Interviewer: The target is an IRF tryptophan pentad repeat domain-containing protein: MSGSSGNGKLRQWLIEQVDTGKYPGLVWEDRERTVFHIPWKHAGKQDYNRDEDAALFKAWALFKGKYREGIDKPDPPTWKTRLRCALNKSSDFEELVGRSQLDVSEPFKVYRVIPDGTKREICIYIYIYIYIYIYIYKLR

The starting antibody Fv, numbered sequentially along each chain, is: VH: QVQLVQSGAEVKKPGASVKVSCKASGYTFTRSYIHWVRQAPGQGLEWMGRISPYFGNAKYAPRLQDRVTMTRDTSTSTVYMELSSLRSEDTAVYYCARFQTPKDLYWGQGTTVTVSS VL: DVVMTQSPLSLPVTLGQPASISCKSSQSLQGRAGYSSLNWFQQRPGQSPRRLIYEASKLDSGVPDRFSGSGSGTDFTLKISRVEAEDVGVYYCMQYPGRLYTFGQGTRLEIK

Predicted starting complex, target first:
């Protein structure tokens, strides 16, 4: 029932979380910081460790104000679902499905950070549009 | 260091089956998919499928899915590829490979399977 | 069912001269970030394949910079600026944006 724009801060927040290196398995694949791995273990696995395996999802819930420590009942499946939905709706991240491995002992997804091409494309189109408009106007 | 060591060459008659093994070492066996790729003499590479060593489930190339079965034995860190109803065009070198990241692409040494009467 | 088509299939080249290999896919391999999920492999005689290029244009570790990849979407090119004797072999493109992988039919590079 969240009506908030949950993706408004996801880009910066998630990149910062990968950069910190404090979540095991949440790591950059490349030095250019364009592709990262995100651990994706199910809460029902026998070796599931809530403090480690749900930590990132909990941190997102805390950041968005959807979970208050000591007040709300812990709900790791809901925390994971919220981040999954935020990633699925995001225009800033694209899952590299062919490289995600969900059927292994330490499951993970692979995501690419999409460059902020909207700003660059808009600037390029505005520049081209203005240039063409001036050219046509001057011909008259 | 990551190694993929395959079983030796096989000679089979048409209609038989062949089972090629690939033993993994140098990493945690259950953490990565293993892929199978074959190459007929003078021909290109053909992806056959991949297996999860953790669950034992596989995805197969559509052309081969009716004849190929991939299995594993976690106690020996070994995957197997079995191809049934062999034909002469199945004569090829069969490779197992691990595709973890751009930097971690490893191939087995290949197993020659010859199908002849 | 992505089909990968290479040309030429046979490429005789004089030592020290450039070589160029084309690969076309039946579907776009390009993601939203503008990168294309395409590898180039080299297979020297009697050896397992070795990756040269990933994401259409990125040089793999330890690959000489005389190799380069270009293209996006459906049209891709592998270039060797100056062919050396150790470059003899078969070159393959491979697509990988989804869960099924497909190789091109290969280009045999030979020294004439």
């Amino acid at each position: 029932m969240s009506g908030s724009s949950g993706n408004g801060k996801l880009r910066q927040w998630l990149i910062e979380q990968v950069d910190t290196g404090k979540y095991p398995g949440l790591v950059w694949e490349d030095r250019e910081r364009t592709v990262f791995h995100i651990p994706w273990k199910h809460a029902g696995k026998q070796d599931y460790n809530r403090d480690e395996d749900a930590a990132l999802f909990k941190a997102w819930a805390l950041f968005k104000g959807k979970y208050r420590e000591g007040i709300d009942k812990p709900d790791p499946p809901t925390w994971k679902t919220r981040l999954r939905c935020a990633l699925n709706k995001s225009s800033d991240f694209e899952e590299l499905v062919g490289r995600s491995q969900l059927d292994v002992s330490e499951p993970f997804k692979v995501y690419r950070v999409i460059p902020d091409g909207t700003k660059r494309e808009i600037c390029i189109y505005i520049y081209i549009y203005i240039y063409i408009y001036i050219y046509i106007y001057k011909l008259r | 260091q990551v190694q993929l060591v395959q079983s030796g060459a096989e000679v089979k008659k048409p209609g038989a089956s062949v089972k090629v093994s690939c033993k993994a070492s140098g990493y945690t066996f259950t953490r990565s998919y293993i892929h199978w790729v074959r190459q007929a003499p003078g021909q290109g590479l053909e992806w056959m499928g991949r297996i999860s060593p953790y669950f034992g489930n596989a995805k197969y190339a559509p052309r081969l899915q009716d004849r190929v079965t991939m299995t594993r034995d976690t106690s020996t860190s070994t995957v197997y590829m079995e191809l049934s109803s062999l034909r002469s065009e199945d004569t090829a070198v069969y490779y197992c490979a691990r595709f973890q990241t751009p930097k971690d692409l490893y191939w087995g040494q290949g197993t020659t399977v010859t199908v002849s009467s | 069912d992505v089909v990968m088509t290479q040309s030429p299939l046979s490429l005789p080249v004089t030592l020290g001269q450039p070589a160029s290999i084309s690969c076309k896919s039946s579907q776009s391999l390009q993601g939203r970030a503008g990168y294309s999920s395409l590898n180039w492999f080299q297979q020297r005689p009697g050896q397992s394949p070795r990756r040269l290029i990933y994401e259409a244009s990125k040089l793999d570790s330890g690959v000489p910079d005389r190799f380069s990849g270009s293209g996006s979407g459906t049209d891709f090119t592998l270039k060797i600026s100056r062919v050396e004797a150790e470059d003899v072999g078969v070159y393959y493109c491979m697509q990988y944006p989804g869960r099924l992988y497909t190789f091109g039919q290969g280009t045999r590079l030979e020294i004439k």

Designer: All the structures and outcomes here are computed predictions, and none has been checked by experiment.

Interviewer: Does heavy Phe99 to Val raise binding?

Designer: It doesn't; predicted binding is flat. In CDR-H3, the phenylalanine only grazes target Gln101, whereas the valine hydrogen-bonds to it through its backbone. Heavy Gln100 also settles against target Phe108, and light Arg32 bonds to the backbone of target Ser90. These additions bring no clear benefit, so the starting design remains the baseline.

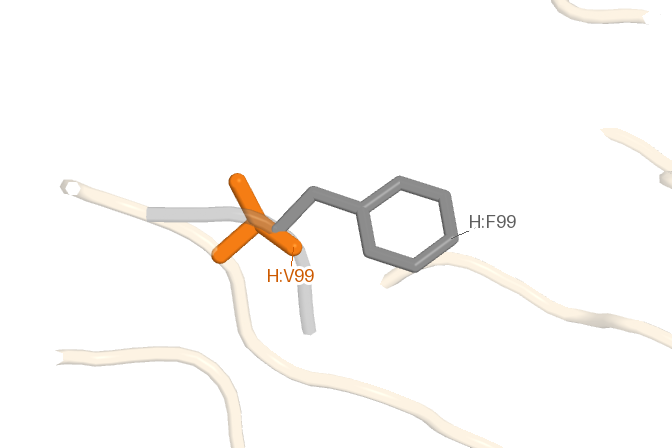
Heavy Phe99 to Val, with the old side chain gray and the new one orange; target residues, blue in close-ups, are too distant to appear here. Only one of the repeated predictions is pictured each time, with dashes for its possible hydrogen bonds; the text follows the consensus of the predictions, so the two can differ.

Interviewer: How would you characterise binding with heavy Tyr54 to Phe?

Designer: Severely impaired, in the prediction. This CDR-H2 tyrosine hydrogen-bonds to target Lys45 and rests against target Val104 and Ser105. The variant cannot be placed reliably on the target. Since phenylalanine lacks only the hydroxyl, I infer that the bond to Lys45 matters and the ring alone is not enough.

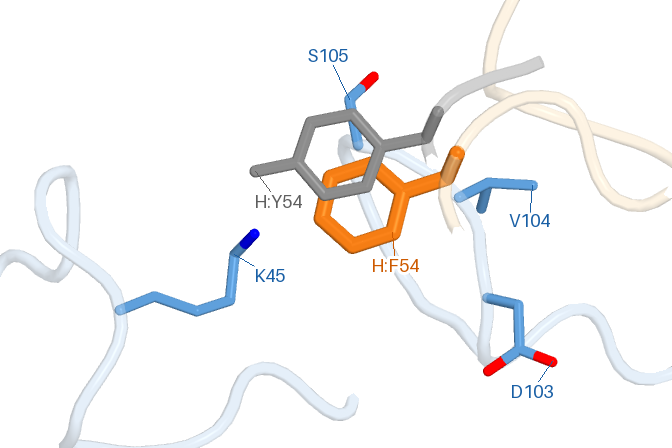
Heavy Tyr54 to Phe, overlaid on the baseline pose, with target Lys45, Asp103, Val104 and Ser105.

Interviewer: What does heavy Pro102 to Asn do to affinity?

Designer: It has no discernible effect on computed affinity. The CDR-H3 proline lies against target Glu29 and Arg99. Asparagine stays against Glu29 and adds a hydrogen bond to it, but gives up Arg99. That looks like an even trade, and the baseline keeps proline.

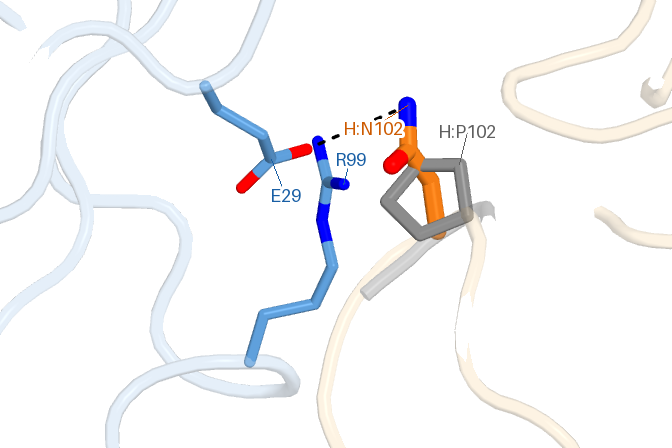
Heavy Pro102 to Asn, with target Glu29 and Arg99.

Interviewer: Does light Arg32 to Leu strengthen binding?

Designer: It doesn't; it lowers predicted binding sharply. This CDR-L1 arginine hydrogen-bonds to the backbone of target Phe93, bonds through its own backbone to target Glu94, and lies along Glu94 and target Ile114. With leucine there is no trustworthy arrangement to inspect. Leucine offers a nonpolar surface but no side-chain hydrogen bonds, so arginine's reach and polar tip are probably what is missed.

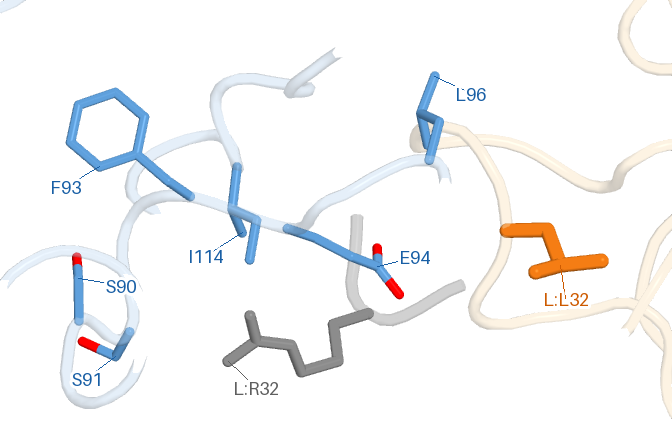
Light Arg32 to Leu, overlaid on the baseline pose, with target residues including Phe93, Glu94 and Ile114.

Interviewer: How does binding fare with heavy Thr101 to Asp?

Designer: It is predicted to be greatly impaired. The CDR-H3 threonine only brushes target Glu29, His37 and Arg99, and the variant's placement is uncertain, so the contacts don't explain so large a loss. Repulsion between the new carboxylate and Glu29 is one possibility.

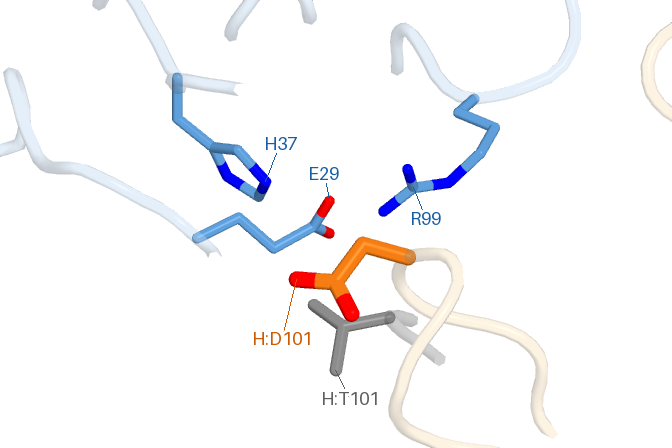
Heavy Thr101 to Asp, overlaid on the baseline pose, with target Glu29, His37 and Arg99.

Interviewer: How does light Pro97 to Lys affect affinity?

Designer: Predicted affinity increases, and this variant becomes the baseline. The CDR-L3 proline hardly meets target Gly98, whereas lysine forms a backbone-to-backbone hydrogen bond with it. Light Arg32 also gains a bond to the backbone of target Ser90. Proline restricts a loop's shape and lacks an amide hydrogen, so the benefit may owe as much to removing it as to adding lysine.

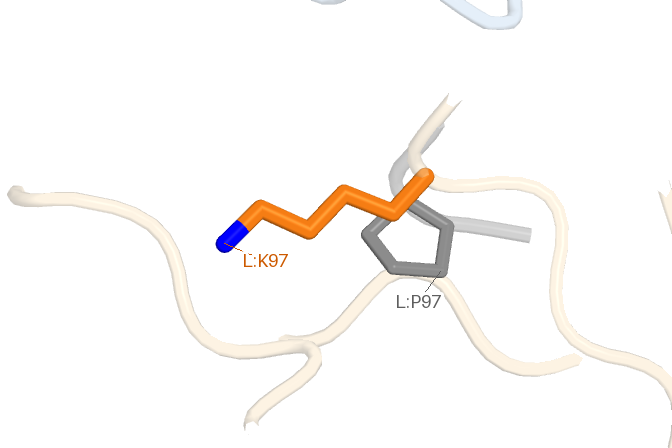
A close-up of light Pro97 to Lys.

Interviewer: Does heavy Gln100 to Trp raise binding from there?

Designer: It doesn't; modelled binding stays level. In this baseline, the CDR-H3 glutamine makes only glancing contact with target Arg99, Gln101 and Phe108. Tryptophan leans on Arg99, and its backbone bonds to Gln101. Light Glu55 gains a salt bridge to target Arg99, while heavy Pro102 leaves target Glu29. The changes may offset each other, and glutamine stays.

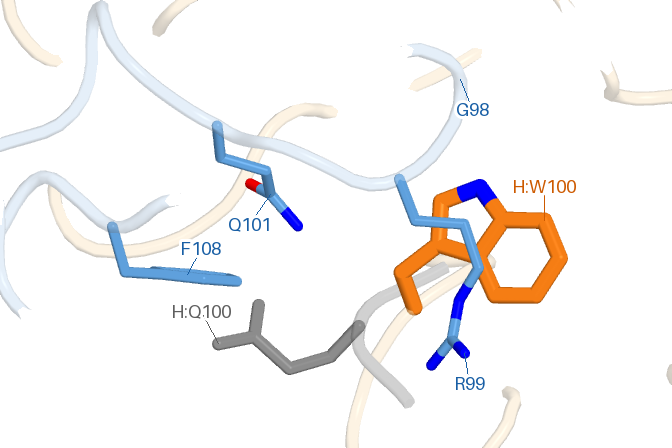
Heavy Gln100 to Trp, with target Gly98, Arg99, Gln101 and Phe108.

Interviewer: What is the binding outcome of heavy Phe55 to Ser?

Designer: Improved binding is predicted. The CDR-H2 phenylalanine presses against target Asp103, whereas serine hydrogen-bonds to it. A small hydroxyl plausibly suits a carboxylate better than a nonpolar ring does, even though heavy Arg50 loses a salt bridge to that same aspartate. The serine joins light Lys97 in the baseline.

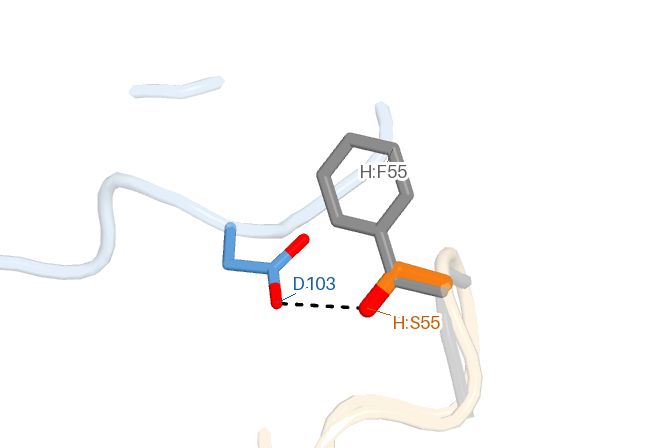
Heavy Phe55 to Ser, with target Asp103.

Interviewer: With that serine in place, what is the effect of heavy Gln100 to Trp on affinity?

Designer: Nothing discernible in the prediction. Glutamine here rests on target Phe108, and tryptophan rests on target Arg99 instead. Light Lys58 gains a salt bridge to target Asp30 and a hydrogen bond to target Thr34, but heavy Pro102 comes away from target Glu29 and Arg99. Contacts seem merely redistributed, and the baseline stands.

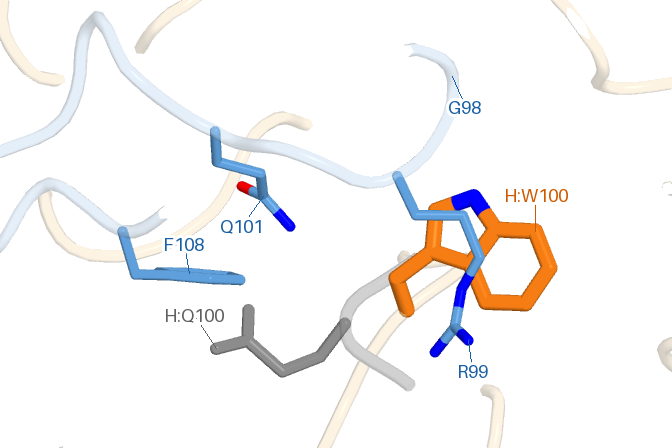
Heavy Gln100 to Trp, beside target Gly98, Arg99, Gln101 and Phe108.

Interviewer: Does heavy Ser52 to Met increase binding?

Designer: It doesn't; computed binding falls steeply. This CDR-H2 serine sits against target Asp103 and hydrogen-bonds to its backbone. The methionine variant has no dependable bound position. Its longer side chain lacks the hydroxyl and probably crowds the target loop.

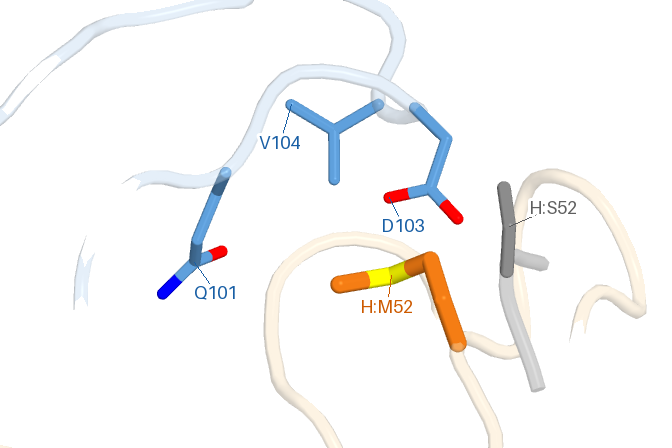
Heavy Ser52 to Met, with target Gln101, Asp103 and Val104.

Interviewer: How would you describe binding with light Tyr96 to Thr?

Designer: Essentially unchanged, as modelled. The CDR-L3 tyrosine lies against target Arg99, while the smaller threonine just skims target Gly98. Heavy Pro102 also loses contact with Arg99. Perhaps in compensation, light Lys58 escapes the like charge of target Arg112 and engages target Asp30 and Thr34. The replacement is not carried forward.

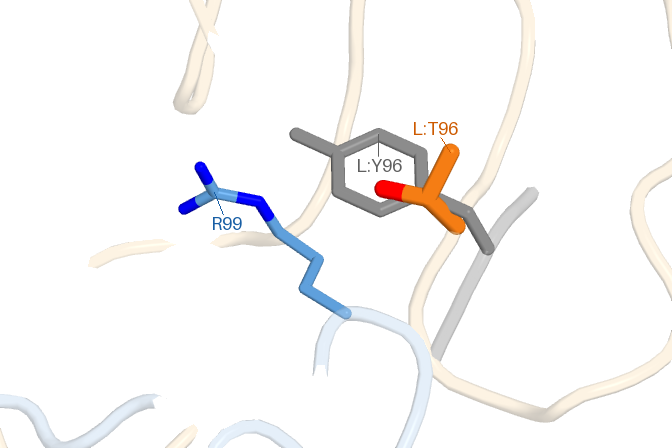
Light Tyr96 to Thr, with target Arg99.

Interviewer: What happens to affinity with heavy Ser52 to His?

Designer: Predicted affinity decreases greatly. Serine fits closely against target Asp103 and bonds to its backbone, but with histidine no convincing complex emerges. Histidine can form hydrogen bonds, so polarity alone seems insufficient. Taken with methionine, it suggests that this position has little room for a large side chain.

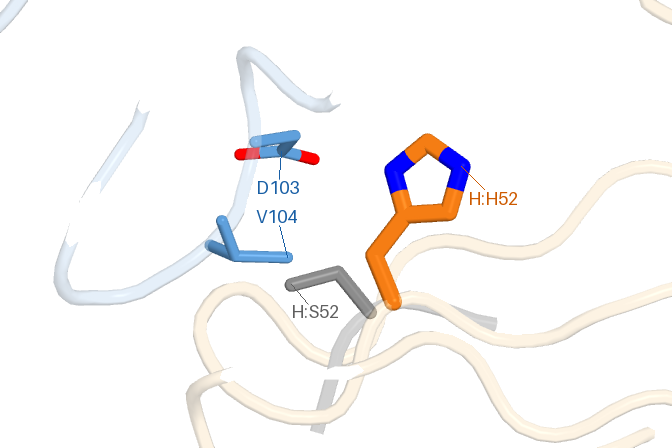
Heavy Ser52 to His, with target Asp103 and Val104.

Interviewer: Does light Tyr96 to Glu raise binding?

Designer: It doesn't; expected binding is flat, so tyrosine stays. Glutamate lies against target Arg99 as tyrosine does, without forming a salt bridge despite its charge. Light Glu55 does gain one with Arg99, while heavy Pro102 loses its contact there. With tyrosine, threonine and glutamate faring alike, light position 96 appears tolerant.

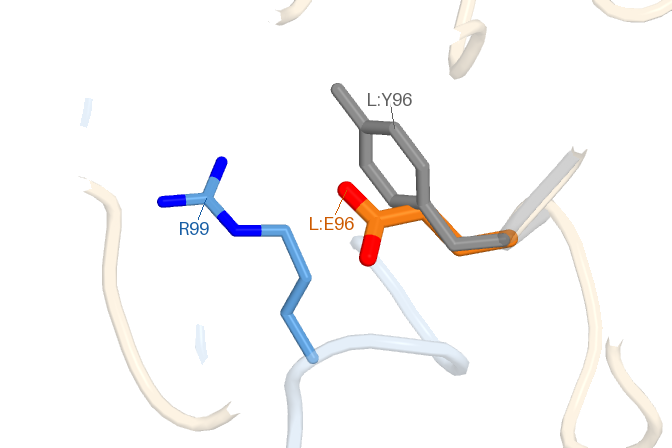
Light Tyr96 to Glu, with target Arg99.

Interviewer: How would you characterise binding when heavy Gln100 to Trp comes with light Gly31 to Asp?

Designer: Improved, by prediction, and both replacements enter the baseline. Tryptophan again exchanges target Phe108 for target Arg99, which heavy Pro102 lets go. In CDR-L1, glycine scarcely reaches target Glu94, whereas aspartate forms a salt bridge with target Arg112. It also sits near the like charge of Glu94, but light Arg32 and Lys97 both gain salt bridges to that glutamate, which may ease the repulsion. Tryptophan alone makes no clear difference on the same baseline, so the aspartate probably supplies the gain, though it may need tryptophan alongside it.

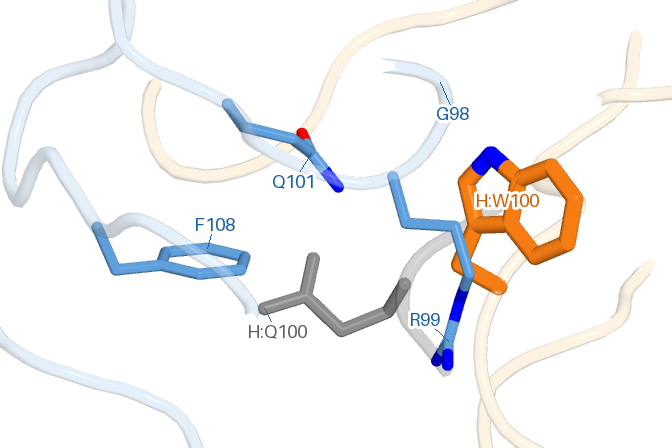
Heavy Gln100 to Trp, with target Gly98, Arg99, Gln101 and Phe108 around it.

Interviewer: What is the effect on affinity of heavy Arg31 to Leu together with light Asp31 to Leu?

Designer: Computed affinity decreases sharply, and neither is kept. In CDR-H1, leucine touches target Glu106 as arginine does. In CDR-L1, leucine rests on target Glu94, removing the like-charge pairing but also the salt bridge to target Arg112. Light Glu55 loses its own bridge to Arg112, and light Lys97 its bridge to Glu94, although light Lys58 is no longer close to Arg112's positive charge. The disrupted charge network is a plausible cause, but neither replacement appears alone, so their shares are unknown.

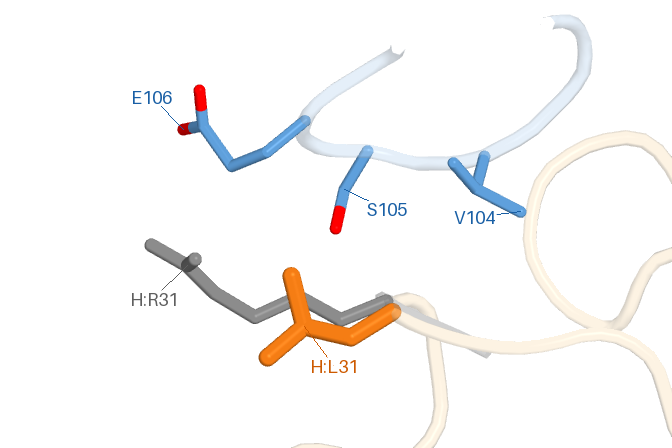
Heavy Arg31 to Leu, with target Val104, Ser105 and Glu106.

Interviewer: Which design ranks highest overall?

Designer: The one combining heavy Phe55 to Ser, heavy Gln100 to Trp, light Gly31 to Asp and light Pro97 to Lys. It is predicted to bind far better than the start, with a confidently modelled interface.

Its sequence is: VH: QVQLVQSGAEVKKPGASVKVSCKASGYTFTRSYIHWVRQAPGQGLEWMGRISPYSGNAKYAPRLQDRVTMTRDTSTSTVYMELSSLRSEDTAVYYCARFWTPKDLYWGQGTTVTVSS VL: DVVMTQSPLSLPVTLGQPASISCKSSQSLQDRAGYSSLNWFQQRPGQSPRRLIYEASKLDSGVPDRFSGSGSGTDFTLKISRVEAEDVGVYYCMQYKGRLYTFGQGTRLEIK

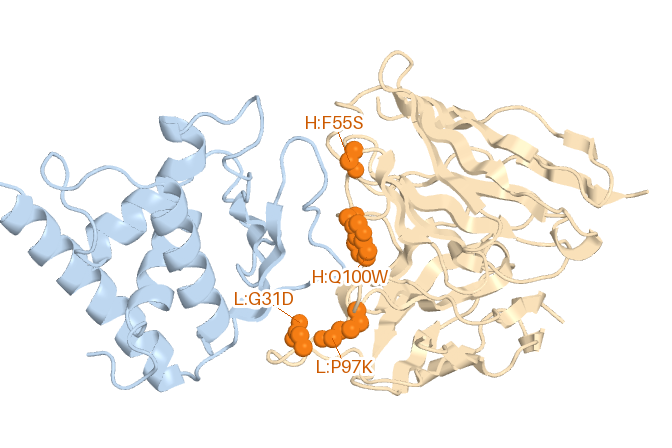
The whole final complex, with the target pale blue, the binder pale orange and the side chains that differ from the start as orange spheres.

Interviewer: What does this target want from a binder?

Designer: The predictions favor well-fitted hydrogen bonds along the target loop from Gln101 to Ser105. That means small hydroxyl side chains at heavy 52 and 55 beside target Asp103, and tyrosine at heavy 54 reaching target Lys45. Heavy Thr30 and Tyr33 also bond to this loop, though no variant probes them.

On the light chain, they favor complementary charges: Arg32 and Lys97 facing target Glu94, and Asp31 and Glu55 facing target Arg112, with a backbone at light 97 that can bond to target Gly98. Heavy 99, 100 and 102 and light 96 tolerate the replacements tried, and new contacts there do not by themselves improve predicted binding.

The predictions argue against bulk at heavy 52, losing the hydroxyl at heavy 54, aspartate at heavy 101, leucine at light 32, and leucines at heavy 31 and light 31 together.